Client: The target is a PadR family transcriptional regulator from Coprobacillaceae: MANKNNLFKLEMLLLGVLRKQDCYGYEITKLIKKYSNNLIIIKDGTMYPILYKLLDDGFISSYDKVVSRKVRVYYHIESSGIEKFNSMVNDYENMVKGINNIIR

The starting minibinder, 70 residues long, is: GPLSSDELEAVFRPLFRLRKAVLRELAARGASPRRIEEARERAFEIMAQFGSGEIPDPDEALRRIRRLLQ

Predicted structure:
Amino acid sequence: MANKNNLFKLEMLLLGVLRKQDCYGYEITKLIKKYSNNLIIIKDGTMYPILYKLLDDGFISSYDKVVSRKVRVYYHIESSGIEKFNSMVNDYENMVKGINNIIR
Amino acid sequence: GPLSSDELEAVFRPLFRLRKAVLRELAARGASPRRIEEARERAFEIMAQFGSGEIPDPDEALRRIRRLLQ
């Protein structure tokens, strides 16, 4: 569990995955684990409320897609979501820089 | 046992839809922007409590969201 403090928000990770590709929900947590080399494990029960808040704010959208005879809900990052993502990355990078000035 | 990702999504979609309906109704009743934002935040708290298992029953999560109209 990574996001109890001000270092970064889970929203940034969700948007980061979706910035690379549209995904259905299971893929998002799987890709975060994969891309973080198993360091970041997000339970789907934690992910979905955050994902639906991103929908509510208009940062992402959803659509139905048939994959292997199954209808899945895919999520797509919108331009406002890309802007939000870039802002969050900037905040994260500034925090990391500040921490590094202390611990070098 | 634990719900699969598909099963969780199937519960979260109606919770999200109910949340939107509740907020729309509050606005129609003339609720202040502050009251509406508080209800929005509370609804996402309820969704998070369901996701964590603090509220294990999806019907209870639905009932709590509906009560935000009161």
């Amino acid at each position: 569990m990574a996001n109890k403090n001000n270092l970064f928000k889970l929203e940034m990770l969700l948007l980061g995955v979706l910035r690379k590709q549209d995904c259905y929900g299971y893929e998002i947590t799987k890709l975060i684990k994969k891309y973080s080399n198993n360091l970041i494990i997000i339970k789907d029960g934690t992910m979905y409320p955050i994902l639906y808040k991103l929908l509510d704010d208009g940062f992402i959208s959803s659509y139905d897609k048939v994959v292997s005879r199954k209808v899945r809900v895919y999520y797509h990052i919108e331009s406002s979501g890309i802007e939000k993502f870039n802002s969050m990355v900037n905040d994260y990078e500034n925090m990391v820089k500040g921490i590094n000035n202390i611990i070098r | 046992g634990p719900l699969s990702s598909d099963e969780l999504e199937a519960v979260f979609r109606p919770l999200f839809r109910l949340r939107k309906a509740v907020l729309r109704e509050l606005a129609a009743r003339g609720a202040s922007p502050r009251r509406i934002e508080e209800a929005r935040e509370r609804a996402f708290e309820i969704m998070a409590q369901f996701g964590s298992g603090e509220i294990p029953d999806p019907d209870e999560a639905l009932r709590r969201i509906r009560r935000l109209l009161q």

Where do they meet?

Consultant: Every structure and outcome here is computed by a model, and none is measured. The site spans the target's helical residues Y26, D44, Y48, P49, Y52, K53, D56 and D57, and strand residues K70, R72, V73 and Y75. The binder's first helix runs across it from S5 to R19, while its second contributes R40, F44 and M47. Each design is compared with the best so far, the parent sequence.

Client: Binder F12 packs against target Y48, P49 and Y52. Does F to D at position 12 improve the fit?

Consultant: No, predicted binding is far worse, and the model cannot place the binder with confidence. Aspartate probably suffers from putting a small, charged group against a patch of rings.

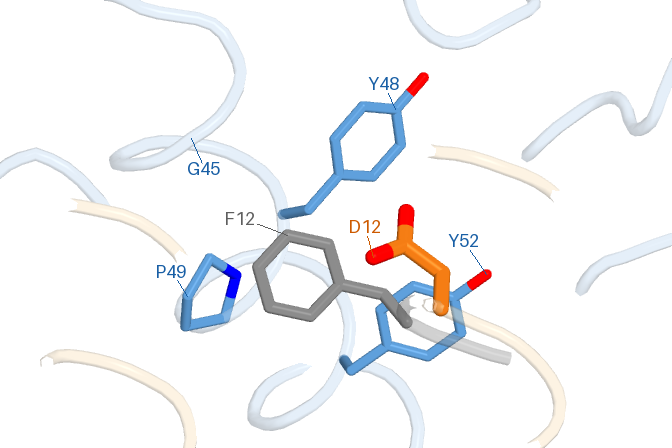
F to D at position 12, overlaid on the parent's pose by target G45, Y48, P49 and Y52, with the old side chain gray, the new orange and the target blue. In every panel, a dashed line is a polar contact in that particular model; the text counts only contacts that most of the models share.

Client: Binder R19 forms a salt bridge with target D56. How does R to K at position 19 alter the interaction?

Consultant: The predicted interaction is enhanced, and this becomes the parent sequence. Lysine keeps the positive charge and the bridge, so the contacts do not explain its advantage.

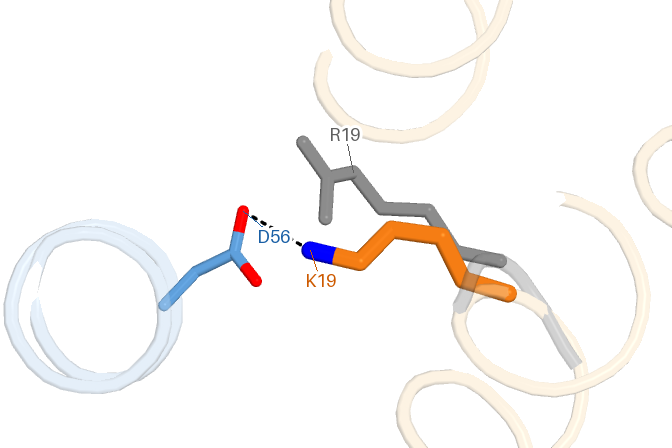
R to K at position 19, with target D56.

Client: Does F to S at position 12, against target Y48, P49 and Y52, undermine the parent sequence?

Consultant: Yes, severely, in the prediction, and no reliable binding arrangement emerges. Serine is uncharged, which suggests that losing the large nonpolar surface is damaging in itself.

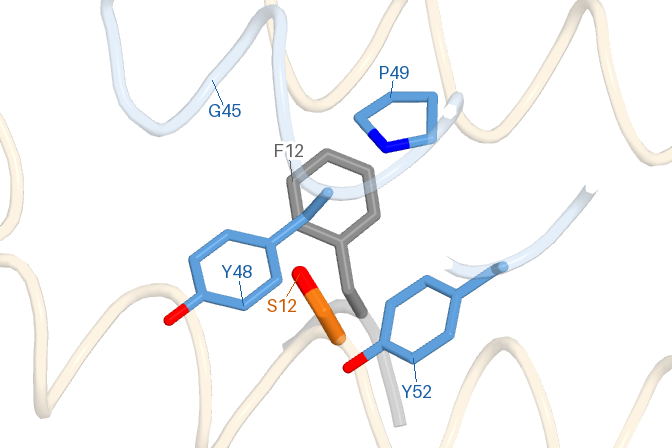
F to S at position 12, with target G45, Y48, P49 and Y52.

Client: Binder F16 rests on target Y52, L55 and D56. Does F to L at position 16 improve complementarity?

Consultant: No, computed binding worsens greatly. Leucine reaches only Y52, and binder R13 leaves target V73. Its branched shape may sit awkwardly in this setting, though the contacts alone do not settle the cause.

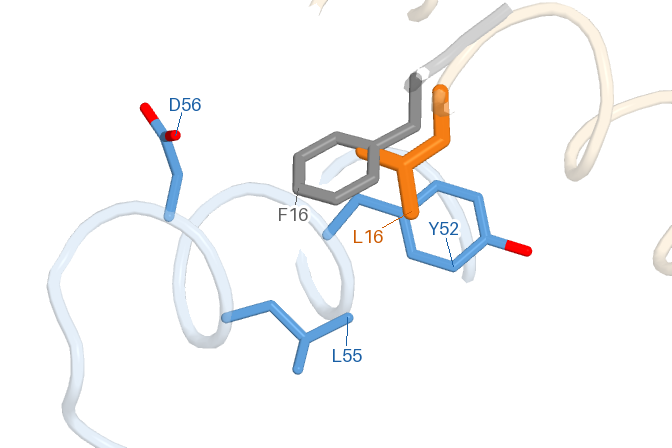
F to L at position 16, with target Y52, L55 and D56.

Client: Binder L8 lies against target D44 and Y48. What does L to N at position 8 do to the interaction?

Consultant: It leaves predicted binding about the same, so the parent sequence stays. Asparagine touches the same residues, while contacts elsewhere come and go. This partly polar spot seems to accept either kind of side chain.

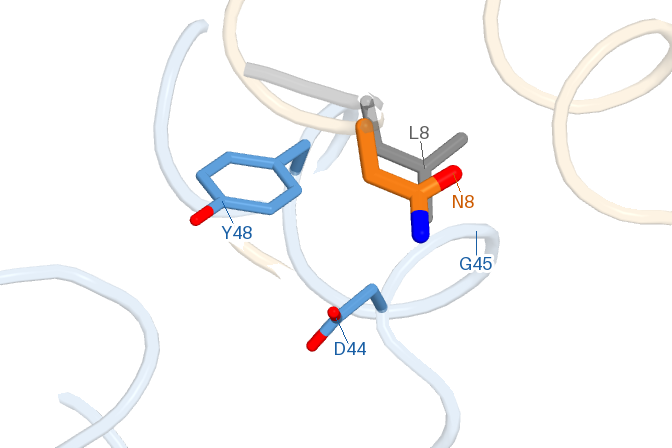
L to N at position 8, with target D44, G45 and Y48.

Client: Take F to A at position 12, R to M at 13 and F to M at 16. The originals cover target Y48, P49, Y52, L55 and D56, with R13 on V73. Does the set weaken the parent sequence?

Consultant: Yes, it is predicted to fare far worse, with no trustworthy placement. Losing F12 would fit the earlier results, but the replacements cannot be judged separately.

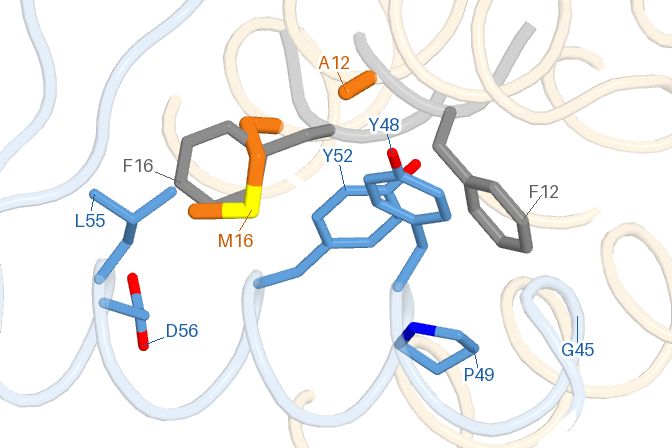
F to A at position 12 and F to M at 16, with target G45, Y48, P49, Y52, L55 and D56.

Client: Binder G51, in the second helix, only grazes target G45. Does G to N at position 51 make a better fit?

Consultant: No, modelled binding is much worse and the binder's position becomes uncertain. There may be no room for a side chain, or the backbone may need glycine's flexibility.

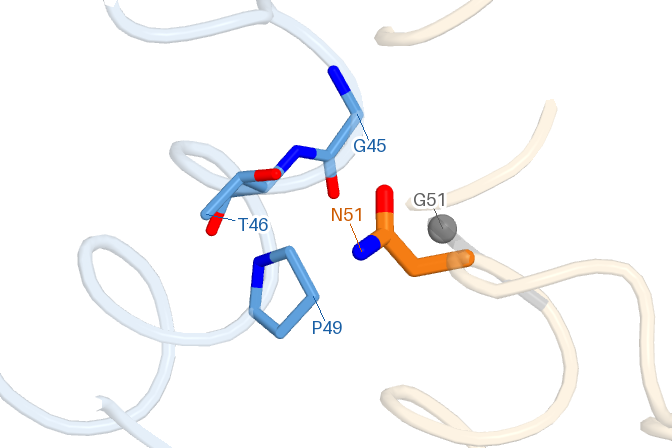
G to N at position 51, with target G45, T46 and P49.

Client: How does F to I at position 12, on the target's Y48, P49 and Y52 patch, change things?

Consultant: The predicted interaction is diminished, though less than with aspartate or serine. Isoleucine still covers those residues, but binder E9 loses target V73 and binder F16 loses target D56. Nonpolar bulk apparently holds the arrangement together, while a flat ring fits better.

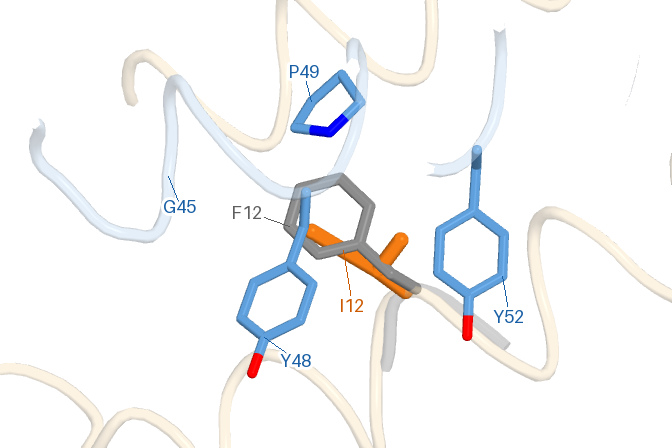
F to I at position 12, with target G45, Y48, P49 and Y52.

Client: Binder S5 touches target Y26 and hydrogen bonds to D44 and Y48. Binder E9 packs on Y48 and V73 and hydrogen bonds to Y75, and R13 meets V73. Do S to Y at position 5, E to W at 9 and R to M at 13 undermine this?

Consultant: Yes, the prediction is far worse and offers no dependable complex. Bulky rings may crowd the site and disrupt its hydrogen bonds, but no single replacement can be blamed.

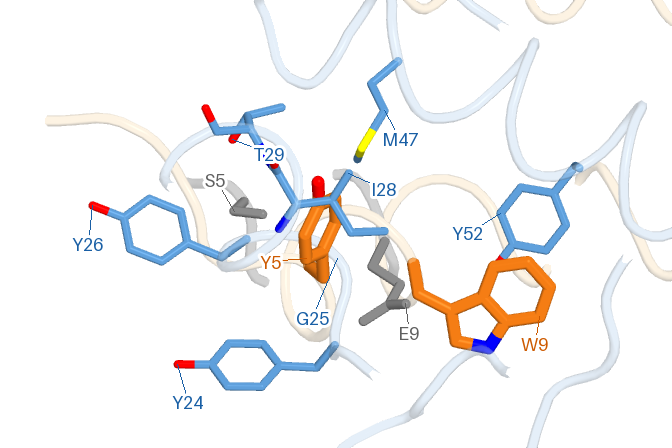
S to Y at position 5 and E to W at 9, overlaid on the parent's pose, with target Y24, G25, Y26, I28, T29, M47 and Y52.

Client: Binder M47 leans on target Y52. Does M to I at position 47 improve complementarity?

Consultant: No, expected binding worsens. Isoleucine meets target P49 instead, and binder F12 gains G45 but loses Y52. The stiffer, branched side chain may shift the packing around F12.

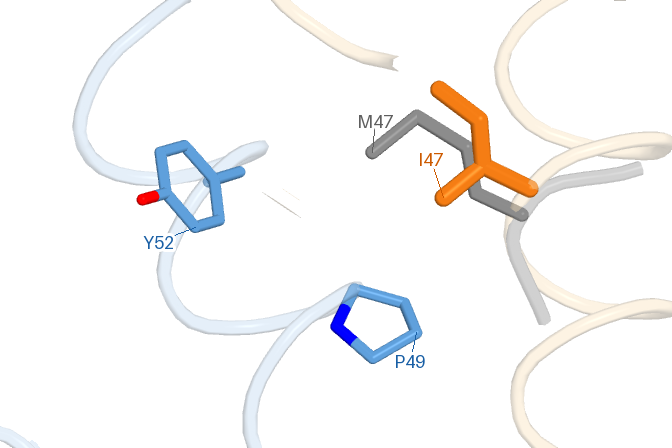
M to I at position 47, with target P49 and Y52.

Client: Binder F50 has no stable contact with the target. How does F to Y at position 50 affect the interaction?

Consultant: It is greatly enhanced in the prediction, giving a new parent sequence. Tyrosine makes no lasting contact either. However, binder S5 gains a backbone hydrogen bond to target Y48, binder R40 gains a salt bridge to D57, and binder F44 moves from P49 to Y52. The added hydroxyl may act indirectly, by adjusting how the binder's helices sit.

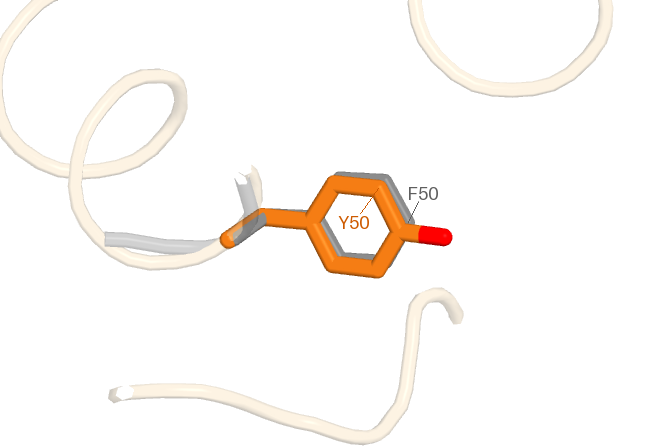
F to Y at position 50, with no target residue near enough to draw.

Client: Binder E38 also lies clear of the target. Does E to A at position 38 cost anything?

Consultant: No, it keeps pace in predicted binding and is not adopted. Alanine stays clear too, which probably explains the tolerance. Binder R40 comes near the like-charged target K53, at no evident cost.

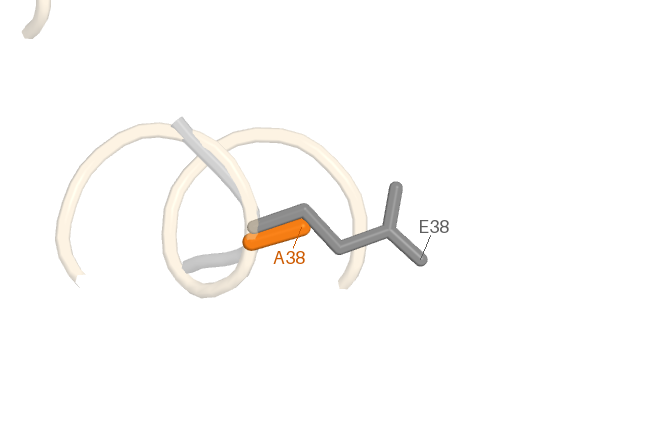
E to A at position 38, with no target residue in range.

Client: Binder R13 touches target V73, R40 pairs with D56 and D57, and M47 sits on Y52. Do R to Q at position 13, R to K at 40 and M to F at 47 improve the fit?

Consultant: No, computed binding is far worse. Glutamine keeps V73 and adds hydrogen bonds to Y52 and Y75, but lysine only brushes D56, and phenylalanine moves to P49. The lost salt bridges are a plausible cause, though not an isolated one.

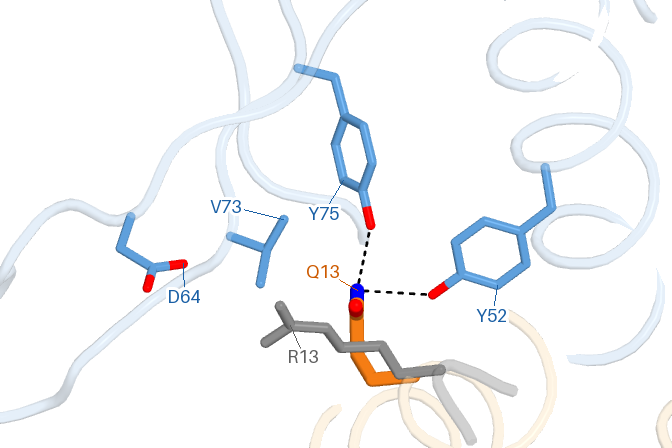
R to Q at position 13, with target Y52, D64, V73 and Y75.

Client: Binder R34 does not consistently touch the target. What is the effect of R to E at position 34?

Consultant: The predicted interaction is essentially unaltered, and the parent sequence stands. Glutamate forms no steady contact either, so the reversed charge is probably too distant to matter.

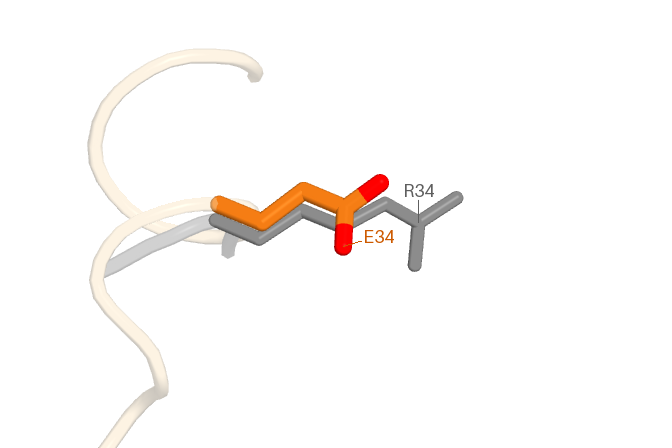
R to E at position 34, with no target residue nearby.

Client: Does R to W at position 40, where the binder pairs with target D56 and D57, undercut the parent sequence?

Consultant: Yes, by a wide predicted margin. Tryptophan packs on K53 and D56 and hydrogen bonds to D56, but the salt bridges vanish, and binder F44 leaves target Y52. These neighboring acids seem to favor arginine's long reach and broad charged tip.

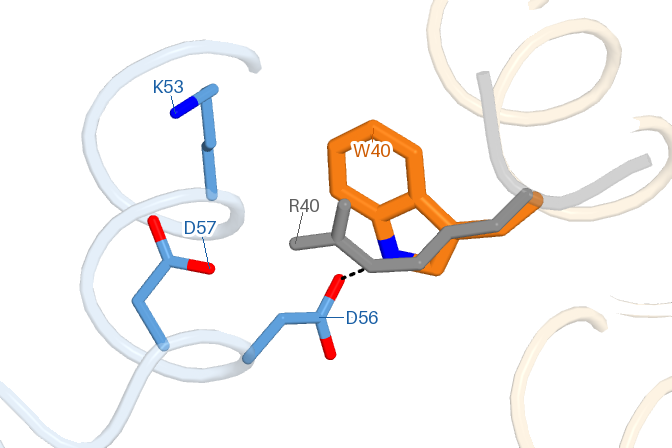
R to W at position 40, with target K53, D56 and D57.

Client: Binder Q70 ends the chain, with no regular target contact. Does Q to N at position 70 help?

Consultant: No, modelled binding is about unchanged, so it is not kept. A slightly shorter amide, still off the interface, presumably changes little.

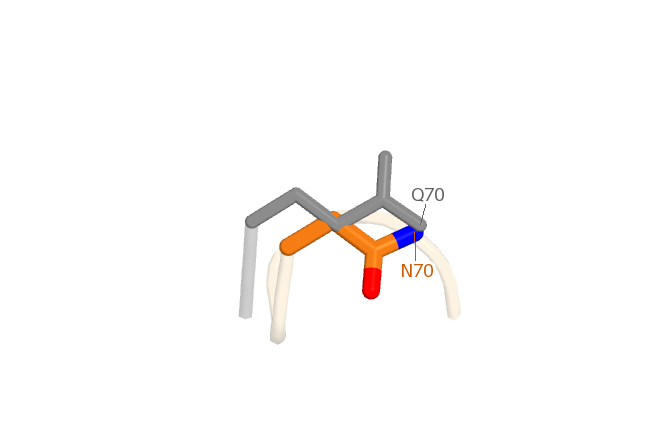
Q to N at position 70, with no target residue close enough to show.

Client: Binder P14 and L15 make no steady target contact, while F16 covers target Y52, L55 and D56. How do P to A at position 14, L to M at 15 and F to A at 16 alter the interaction?

Consultant: Together they enhance predicted binding and become the parent sequence. A14 and M15 stay off the target, and A16 touches only Y52. Binder M47 loses target Y52, and binder S5 loses its backbone bond to Y48, so the contacts do not explain the gain. Removing proline may regularize the helix, but no replacement earns individual credit. Despite the leucine result, a ring at 16 is evidently dispensable in this setting.

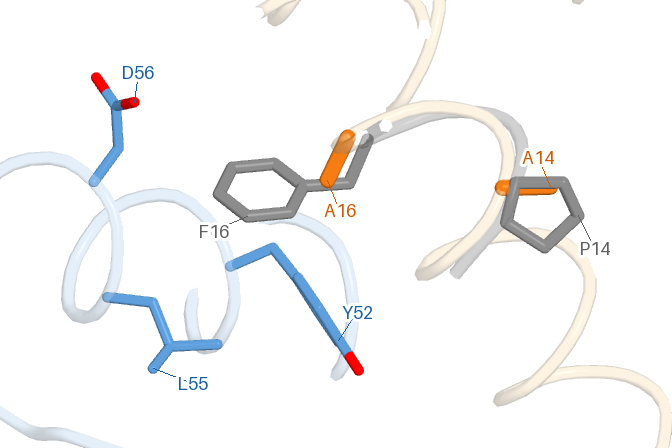
F to A at position 16 and P to A at 14, with target Y52, L55 and D56.

Client: Binder R13 now packs on target Y52 and V73. Does R to Y at position 13 undermine that?

Consultant: Yes, predicted binding falls. Tyrosine keeps Y52 but misses V73, perhaps because a rigid ring cannot span helix and strand as flexible arginine does.

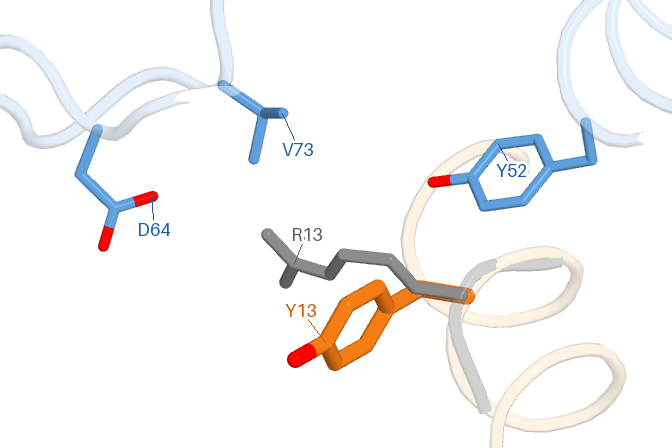
R to Y at position 13, with target Y52, D64 and V73.

Client: Which design is best overall?

Consultant: The one carrying R to K at position 19, F to Y at 50, P to A at 14, L to M at 15 and F to A at 16. Its predicted binding is far better than the start's, with a confidently modelled interface: GPLSSDELEAVFRAMARLKKAVLRELAARGASPRRIEEARERAFEIMAQYGSGEIPDPDEALRRIRRLLQ

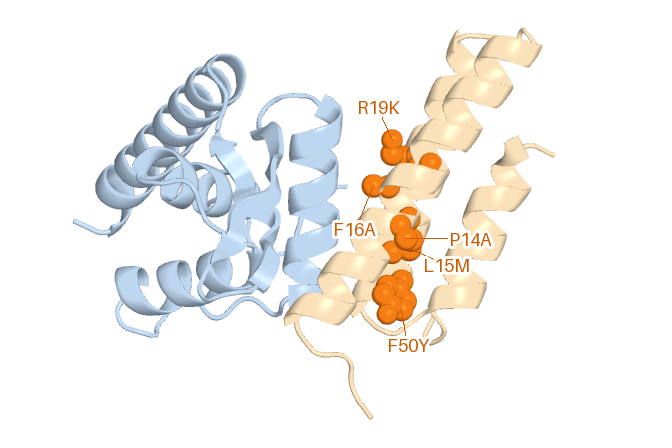
The final complex, with the target pale blue, the binder pale orange and side chains that differ from the start as orange spheres.

Client: What does this target want from a binder?

Consultant: The predictions favor phenylalanine at binder position 12, covering target Y48, P49 and Y52, with binder F44 also on Y52. They favor positive charge toward the target's acids, with lysine at 19 for D56 and arginine at 40 for D56 and D57, and arginine at 13 reaching Y52 and V73. The best design also retains hydrogen bonds from binder S5 and E9, and salt bridges from binder D6 to target K70 and R72, though these are not tested individually.

Glycine at 51, methionine at 47 and tyrosine at 50 are preferred despite little or no direct contact in that design. Alanine suits 16 in the company of A14 and M15, while 8, 34, 38 and 70 tolerate the replacements tried. The predictions argue against small or polar residues at 12, leucine at 16 in the original helix, isoleucine at 47, asparagine at 51, and aromatic rings in place of the arginines at 13 and 40.